# Fitting a nanobody to a strand-rich surface of RlpA

An exposed protein strand poses a mixed chemical problem: its backbone offers hydrogen bonds in fixed directions, while its side chains can place charged and oily groups next to each other. The site studied here, on the probable endolytic peptidoglycan transglycosylase RlpA from Actinomadura craniellae, combined several strands and nearby loops. All structures were computer models, and every binding outcome was a prediction drawn from them rather than a measurement.

Target sequence: MVAKPRKPPSRYRVVRSGSCRASYYWEAQATASGERFDPNELTAAHRTLPLNSRVRVTNPGNGDSVVVRINDRGPFTGGRCLDLSRAAMSAIGGTSAGVIPVRYQLLGRT

Starting nanobody: QVQLQESGGGLVQPGGSLRLSCAASGTTLKGNNVGWYRQAPGKERELVASIDRNDILIYAESVEGRFTISRDNVKNTLYLQMNSLKPEDTAMYYCRDDKTHSWGQGTQVTVSS

The two are predicted to dock like this:
Amino acid sequence: MVAKPRKPPSRYRVVRSGSCRASYYWEAQATASGERFDPNELTAAHRTLPLNSRVRVTNPGNGDSVVVRINDRGPFTGGRCLDLSRAAMSAIGGTSAGVIPVRYQLLGRT
Amino acid sequence: QVQLQESGGGLVQPGGSLRLSCAASGTTLKGNNVGWYRQAPGKERELVASIDRNDILIYAESVEGRFTISRDNVKNTLYLQMNSLKPEDTAMYYCRDDKTHSWGQGTQVTVSS
């Protein structure tokens, strides 16, 4: 039996940081990237960040974080800047609150 | 009971190297978001490097290319190899495990000519 080579870990640097409020969604819908939304993938919507960029999202209330891929546009209302997949919001403990403050870090590949 | 114990700090000249270790007990570091943070006097604690639960490596821009984070799952230990050290790297360095919301006590790194 031949063992598969391990792929090297993905490496990122923090390019830009910010704060805003994040919500989440889980209903199937078309995304701005053209891919089908899957609430179990670690993805998010943002109004202007490049599609396929990576963002580290931190819940400052518990310090938990998750890395998401931007695959959609919005949210456009409600004083929010990120709309997370259900899996992403669950990973940082925000599903009960529904909308939480977050810190985010835009990641660039190295 | 979760404990994170940092070691390996010290005094070093600019351009030198240090290797920090964070030994964990009461939690398993494999599959967790874990990382190194630092705090200089008068500044907020900031991310230095992390390994997320999917083994994605994330570095602060200021340390990219000079520092390398790694995890030894057999020893349950997180490492930070720090090369080409600069005076601005002077800080208390902390290990964190996101799953348990735990911090270590810190190890001091001082880079001085």

Residues were numbered sequentially along each chain, not by an antibody convention. At the start, the binder's CDR2 region paired with the target's backbone at Ser10, Tyr12 and Val14. Its CDR3 loop met target residues Asn62 to Ser65, and its framework touched target Arg56. Each round made one replacement in the working design, the best so far, and was judged against it.

## Round 1: arginine 53 to phenylalanine

The binder's Arg53, in CDR2, only grazed target Ser65 and Ala91. Replacing it with phenylalanine was predicted to weaken binding, and the change was dropped. The variant could not be placed reliably on the target. Such light contacts did little to explain this, though an exposed position may suit a charged side chain better than an oily ring.

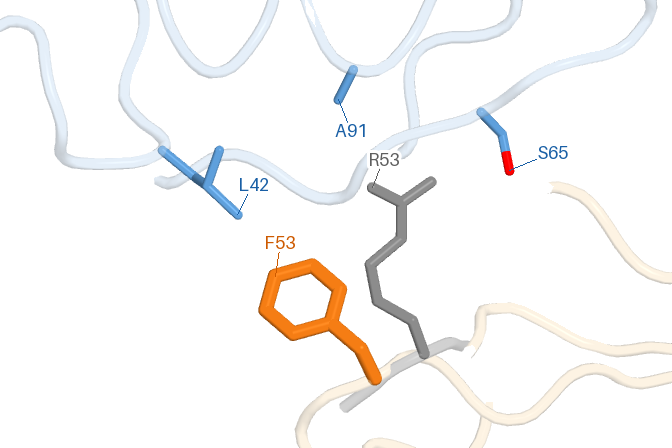
Arginine 53 to phenylalanine, with the old side chain in gray, the new one in orange, and target Leu42, Ser65 and Ala91 in blue. These views use one predicted model apiece and draw its polar contacts as dashes; a bond that most other predictions lack is treated as absent in the text.

## Round 2: aspartate 52 to isoleucine

Next door, binder Asp52 made only glancing contact with target Val67. Isoleucine here was predicted to be strongly deleterious, so aspartate stayed. No dependable binding arrangement emerged. Although isoleucine might seem a natural partner for valine, the target's Arg56 also lay nearby, and removing a negative charge from its vicinity may have been costly.

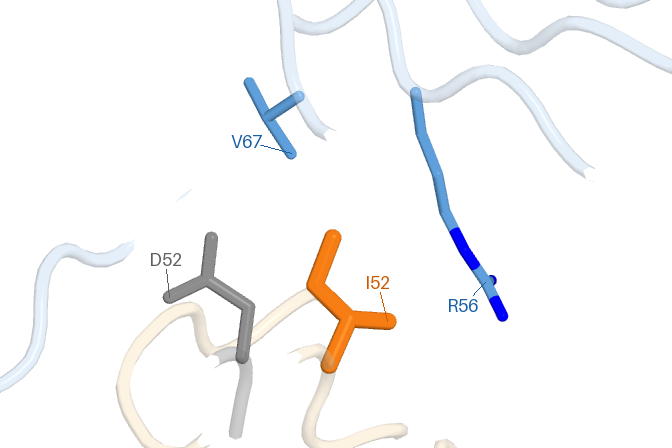
Aspartate 52 to isoleucine, shown with target Arg56 and Val67.

## Round 3: histidine 101 to tyrosine

In CDR3, the binder's His101 rested against target Asn62 and hydrogen-bonded to that residue's backbone and to Asp64. With tyrosine in its place, the nanobody was predicted to bind much more weakly, and the variant was discarded. Its position on the target was uncertain. Tyrosine carries its polar group farther out than histidine does, probably too far to reproduce those bonds.

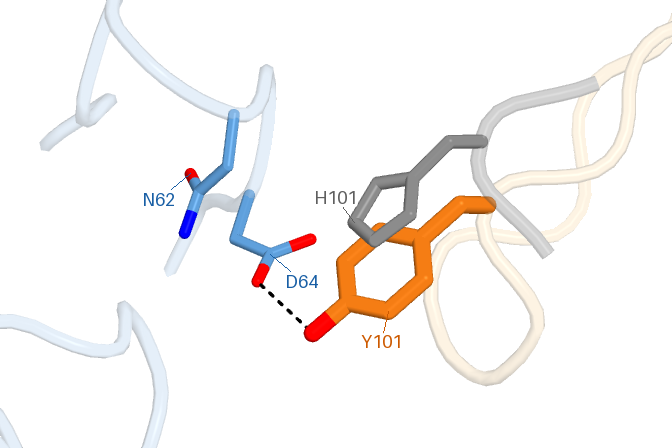
Histidine 101 to tyrosine, beside target Asn62 and Asp64.

## Round 4: histidine 101 to arginine

The same histidine, still bonded to target Asn62 and Asp64, was next replaced by arginine. This was predicted to destabilize the complex severely, so histidine remained. The modelling did not settle on a bound structure. Arginine could in principle pair with Asp64, but a complementary charge helps little if the side chain's length and shape do not fit.

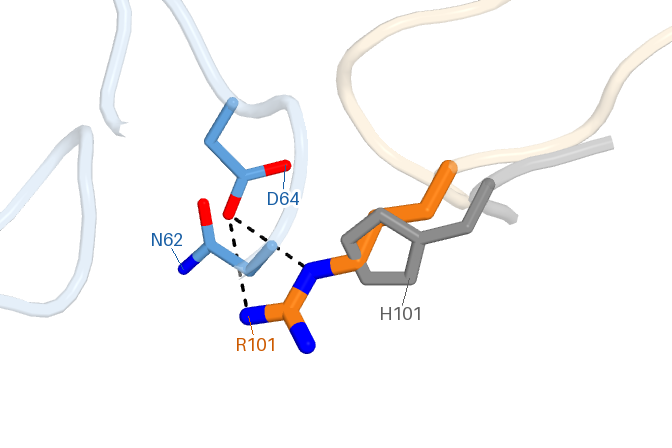
Histidine 101 to arginine, with target Asn62 and Asp64.

## Round 5: isoleucine 58 to valine

Binder Ile58, in CDR2, lay against target Leu107, and valine shortened it by one carbon. The variant was predicted to bind more tightly and became the working design.

Val58 kept the Leu107 contact and also touched target Arg56, while binder Asp98 came to rest against target Asp64. Valine retains the branched, hydrophobic character that suits a strand. Its smaller size may have let the two surfaces settle closer together.

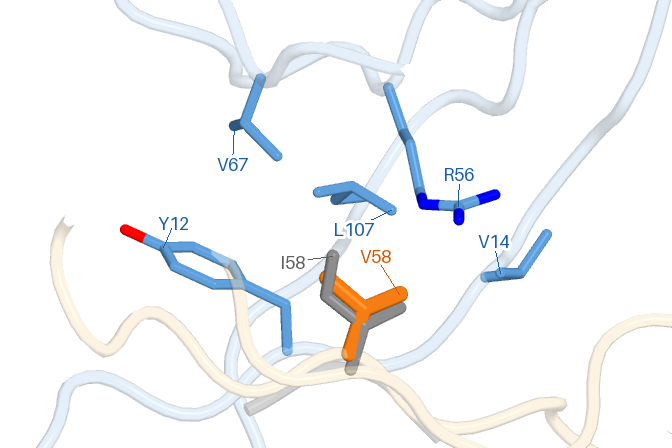
Isoleucine 58 to valine, among target Tyr12, Val14, Arg56, Val67 and Leu107.

## Round 6: arginine 96 to aspartate

The binder's Arg96, in CDR3, formed a salt bridge with target Asp64, hydrogen-bonded to the Asn62 backbone and leaned on Gly63. Reversing its charge with aspartate was predicted to be highly deleterious, and arginine was retained. No trustworthy complex was obtained. Aspartate probably turned attraction to Asp64 into repulsion, and it could not donate a hydrogen bond to a backbone carbonyl.

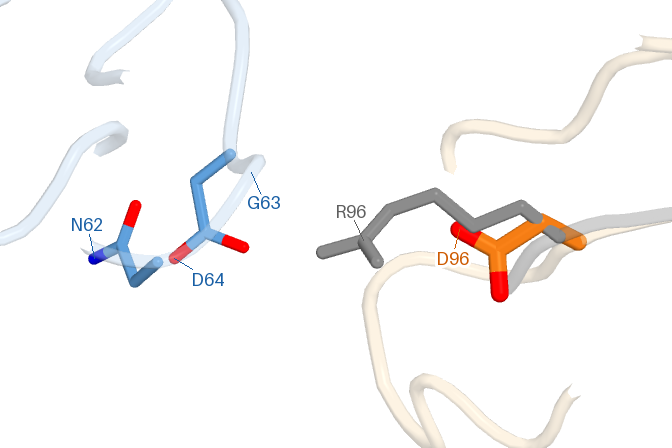
Arginine 96 to aspartate, facing target Asn62, Gly63 and Asp64.

## Round 7: tyrosine 59 to leucine

Binder Tyr59 joined CDR2 to the target through backbone hydrogen bonds with Tyr12 and Val14. Much weaker binding was predicted with leucine, which was not kept. The variant lacked a well-defined placement. The contacts did not explain this, since leucine has the same backbone groups. The ring may have helped hold this stretch of the nanobody in shape.

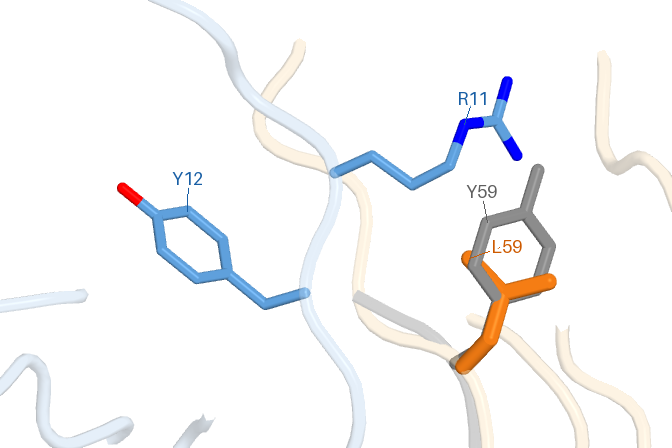
Tyrosine 59 to leucine, near target Arg11 and Tyr12.

## Round 8: histidine 101 to arginine, with valine 58 present

In the Val58 working design, binder His101 touched target Asn62 and hydrogen-bonded to Asp64. Arginine was tried again and was once more predicted to destabilize the complex greatly, leaving the working design unchanged. The bound arrangement was again unresolved, suggesting that the replacement in CDR2 had done nothing to accommodate a long side chain here.

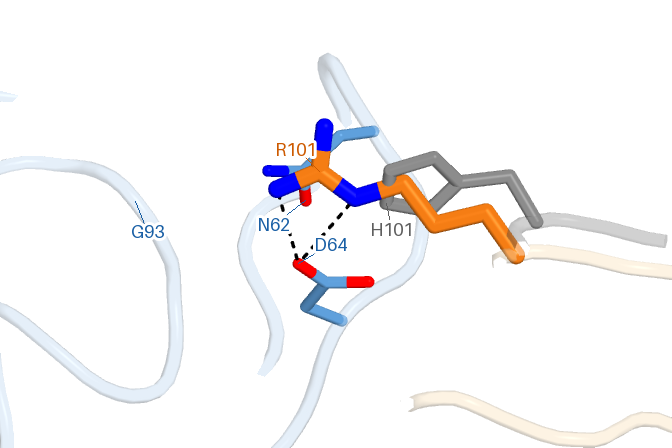
Histidine 101 to arginine, shown with target Asn62, Asp64 and Gly93.

## Round 9: histidine 101 to leucine

Leucine then replaced binder His101 at its contact with target Asn62 and Asp64. The prediction was for far weaker binding, and leucine was set aside. No reliable model of the complex resulted. Leucine is fairly close to histidine in size, but its side chain cannot hydrogen-bond, so it would likely have crowded Asp64 without offering it a partner.

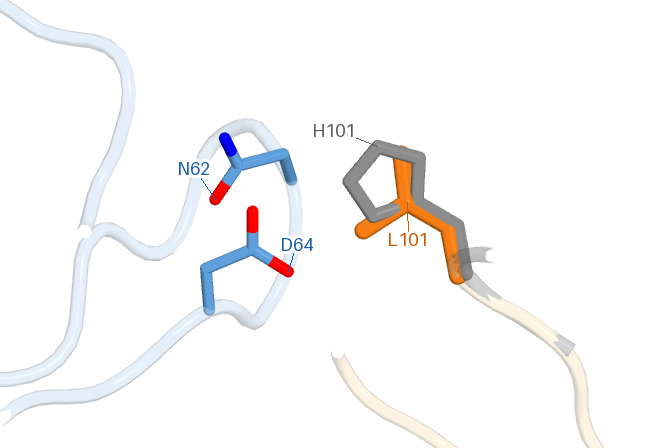
Histidine 101 to leucine, overlaid on the earlier design's pose beside target Asn62 and Asp64.

## Round 10: aspartate 98 to glutamine

The binder's Asp98, in CDR3, hydrogen-bonded to the backbone of target Ser65 and sat against the similarly charged Asp64. Glutamine was predicted to be beneficial and joined Val58 in the working design.

Gln98 preserved the Asp64 contact and the Ser65 backbone bond, and added a hydrogen bond to the backbone of target Ala91. The neutral amide probably relieved charge repulsion, while its extra length and ability to donate hydrogen bonds extended its reach.

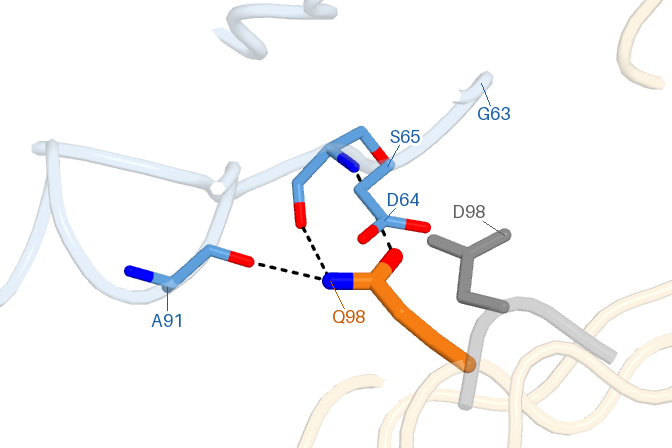
Aspartate 98 to glutamine, with target Gly63, Asp64, Ser65 and Ala91.

## Round 11: valine 58 to arginine

Binder Val58 nestled against target Arg56 and Leu107. Exchanging it for arginine was predicted to be severely destabilizing, so valine was carried forward. How the variant would sit on the target remained unclear. A position that preferred valine to isoleucine probably had little spare room, and the new positive charge would have been close to Arg56.

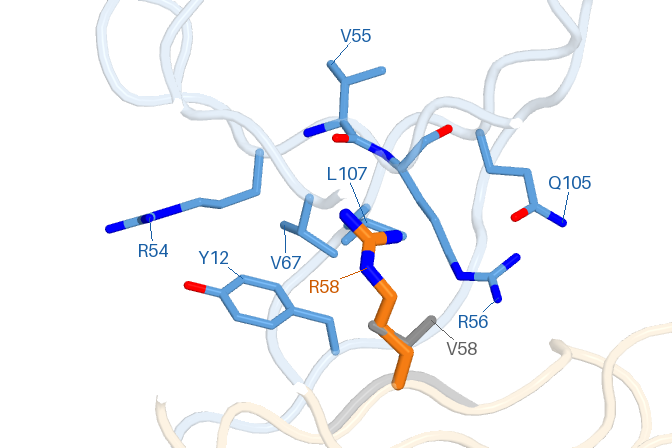
Valine 58 to arginine, overlaid on the earlier design's pose among target Tyr12, Arg54, Val55, Arg56, Val67, Gln105 and Leu107.

## Round 12: histidine 101 to glycine

At this stage, binder His101 contacted the target through a hydrogen bond to Asp64. Glycine, which removed the side chain altogether, was predicted to bind more weakly and was not adopted. Gly101 made no lasting contact with the target. The penalty was milder than with tyrosine, arginine or leucine, suggesting that an empty space cost less than an ill-fitting occupant, although those rounds began from different working designs.

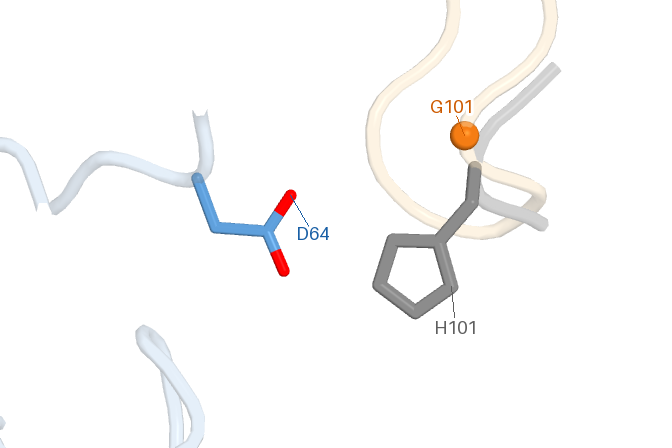
Histidine 101 to glycine, opposite target Asp64.

## Round 13: glutamine 98 to tyrosine

The binder's Gln98 lay on target Asp64 and bonded to the backbones of Ser65 and Ala91. Tyrosine was predicted to be very deleterious, and glutamine kept its place. The modelling gave no firm position for this variant. Neutrality alone was apparently insufficient, perhaps because a large, rigid ring could not reach the backbone groups as a flexible amide did.

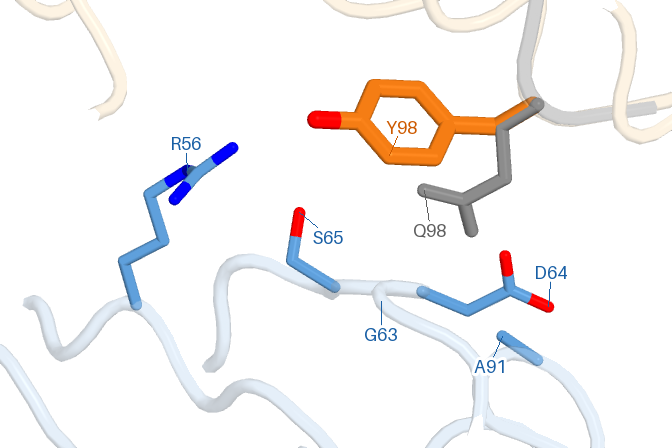
Glutamine 98 to tyrosine, overlaid on the earlier design's pose with target Arg56, Gly63, Asp64, Ser65 and Ala91.

## Round 14: isoleucine 56 to phenylalanine

Binder Ile56, in CDR2, pressed against the target's Tyr12. With phenylalanine, the nanobody was predicted to bind far more weakly, so the replacement was abandoned. No convincing bound structure was found. Aromatic rings can stack favorably, but the extra bulk here may have disturbed the neighboring backbone pairing.

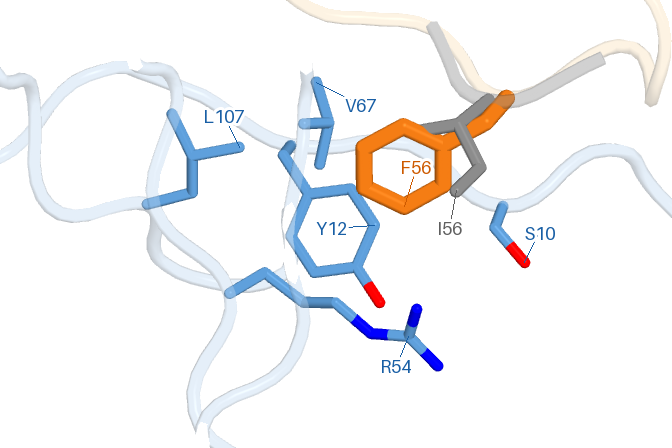
Isoleucine 56 to phenylalanine, overlaid on the earlier design's pose near target Ser10, Tyr12, Arg54, Val67 and Leu107.

## Round 15: leucine 57 to asparagine

The side chain of binder Leu57 covered target Pro9 and Arg11, while its backbone bonded to Ser10 and Tyr12. Asparagine was predicted to destabilize the complex substantially, and leucine stayed. The variant's placement was unreliable. A small polar side chain probably gave up hydrophobic contact with the proline ring and the arginine's carbon chain, and asparagine is also less inclined to form strands.

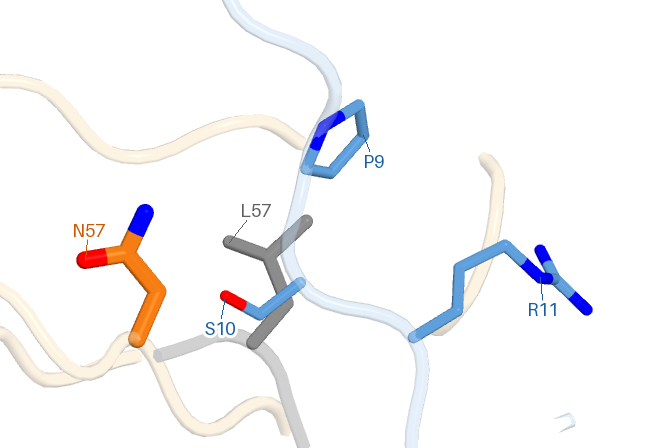
Leucine 57 to asparagine, alongside target Pro9, Ser10 and Arg11.

## Round 16: aspartate 52 to glutamate

Binder Asp52 still only brushed target Val67. Glutamate kept its charge and lengthened it by one carbon. This variant was predicted to bind much more tightly and became the working design, retaining Val58 and Gln98.

Glu52 formed a salt bridge with target Arg56, hydrogen-bonded to Ser65 and lay against Val67. Binder Arg53 also gained contact with target Leu42. The added length apparently delivered the carboxylate to partners that aspartate could not reach, consistent with isoleucine's poor showing here.

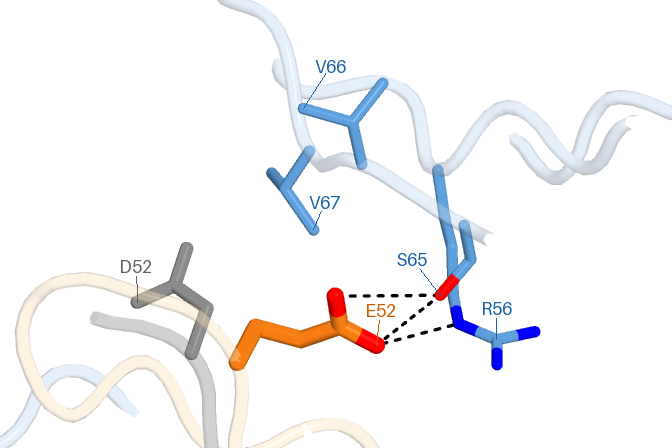
Aspartate 52 to glutamate, with target Arg56, Ser65, Val66 and Val67.

## Round 17: glutamate 52 to phenylalanine

Phenylalanine replaced binder Glu52, which had engaged target Arg56, Ser65 and Val67. The change was predicted to be strongly deleterious, and glutamate was kept.

Phe52 touched all those residues and Val66, and binder Asp55 gained a backbone hydrogen bond with target Ser10. However, the salt bridge and hydrogen bond at position 52 vanished, as did binder Arg53's contact with Leu42 and binder Arg96's bond to the Gly63 backbone. Broader surface contact apparently could not repay the lost polar interactions.

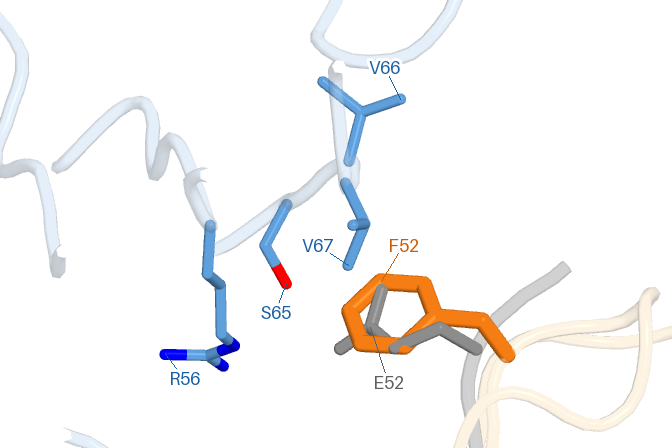
Glutamate 52 to phenylalanine, against target Arg56, Ser65, Val66 and Val67.

## What the predictions favored at this site

The best design combined isoleucine 58 to valine, aspartate 98 to glutamine and aspartate 52 to glutamate. It was predicted to bind far more tightly than the starting nanobody, and its interface was modelled with confidence.

Final nanobody: QVQLQESGGGLVQPGGSLRLSCAASGTTLKGNNVGWYRQAPGKERELVASIERNDILVYAESVEGRFTISRDNVKNTLYLQMNSLKPEDTAMYYCRDQKTHSWGQGTQVTVSS

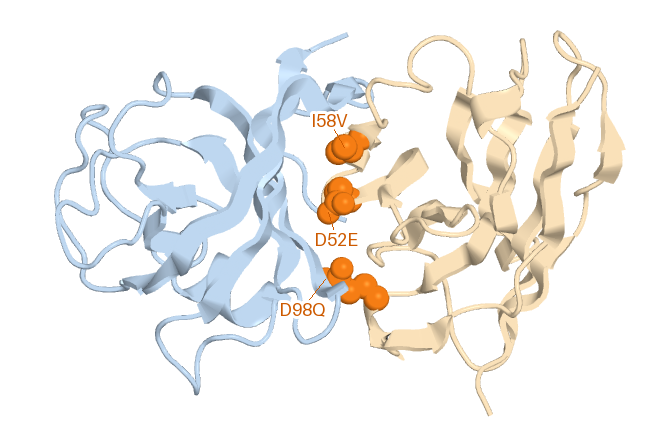
The whole final complex, with the target pale blue, the binder pale orange and the side chains that differ from the start as orange spheres.

Along the target's Ser10 to Val14 strand, the predictions favored backbone pairing through binder Leu57 and Tyr59, with both side chains preserved. Compact hydrophobic residues flanked that pairing: binder Ile56 against target Tyr12 and Val67, and binder Val58 against target Arg56 and Leu107.

The target's Arg56 was best matched by an acid long enough to reach it, binder Glu52, with Arg53 retained next to it. Binder Tyr37 and Leu47 also met Arg56, and binder Asn33 bonded to the target's Ser65 backbone, though these positions were never varied. Around target Asp64, the models preferred binder Arg96 for a salt bridge, His101 for a hydrogen bond and neutral Gln98 for bonding to neighboring Ser65.

The predictions argued against acids near target Asp64, larger side chains at binder positions 56, 58 and 101, a bulky ring at 98, and hydrophobic replacements for the polar residues at 52, 53 and 101. Overall, they favored small adjustments of length and charge that gave each polar group a partner while leaving the backbone pairing intact.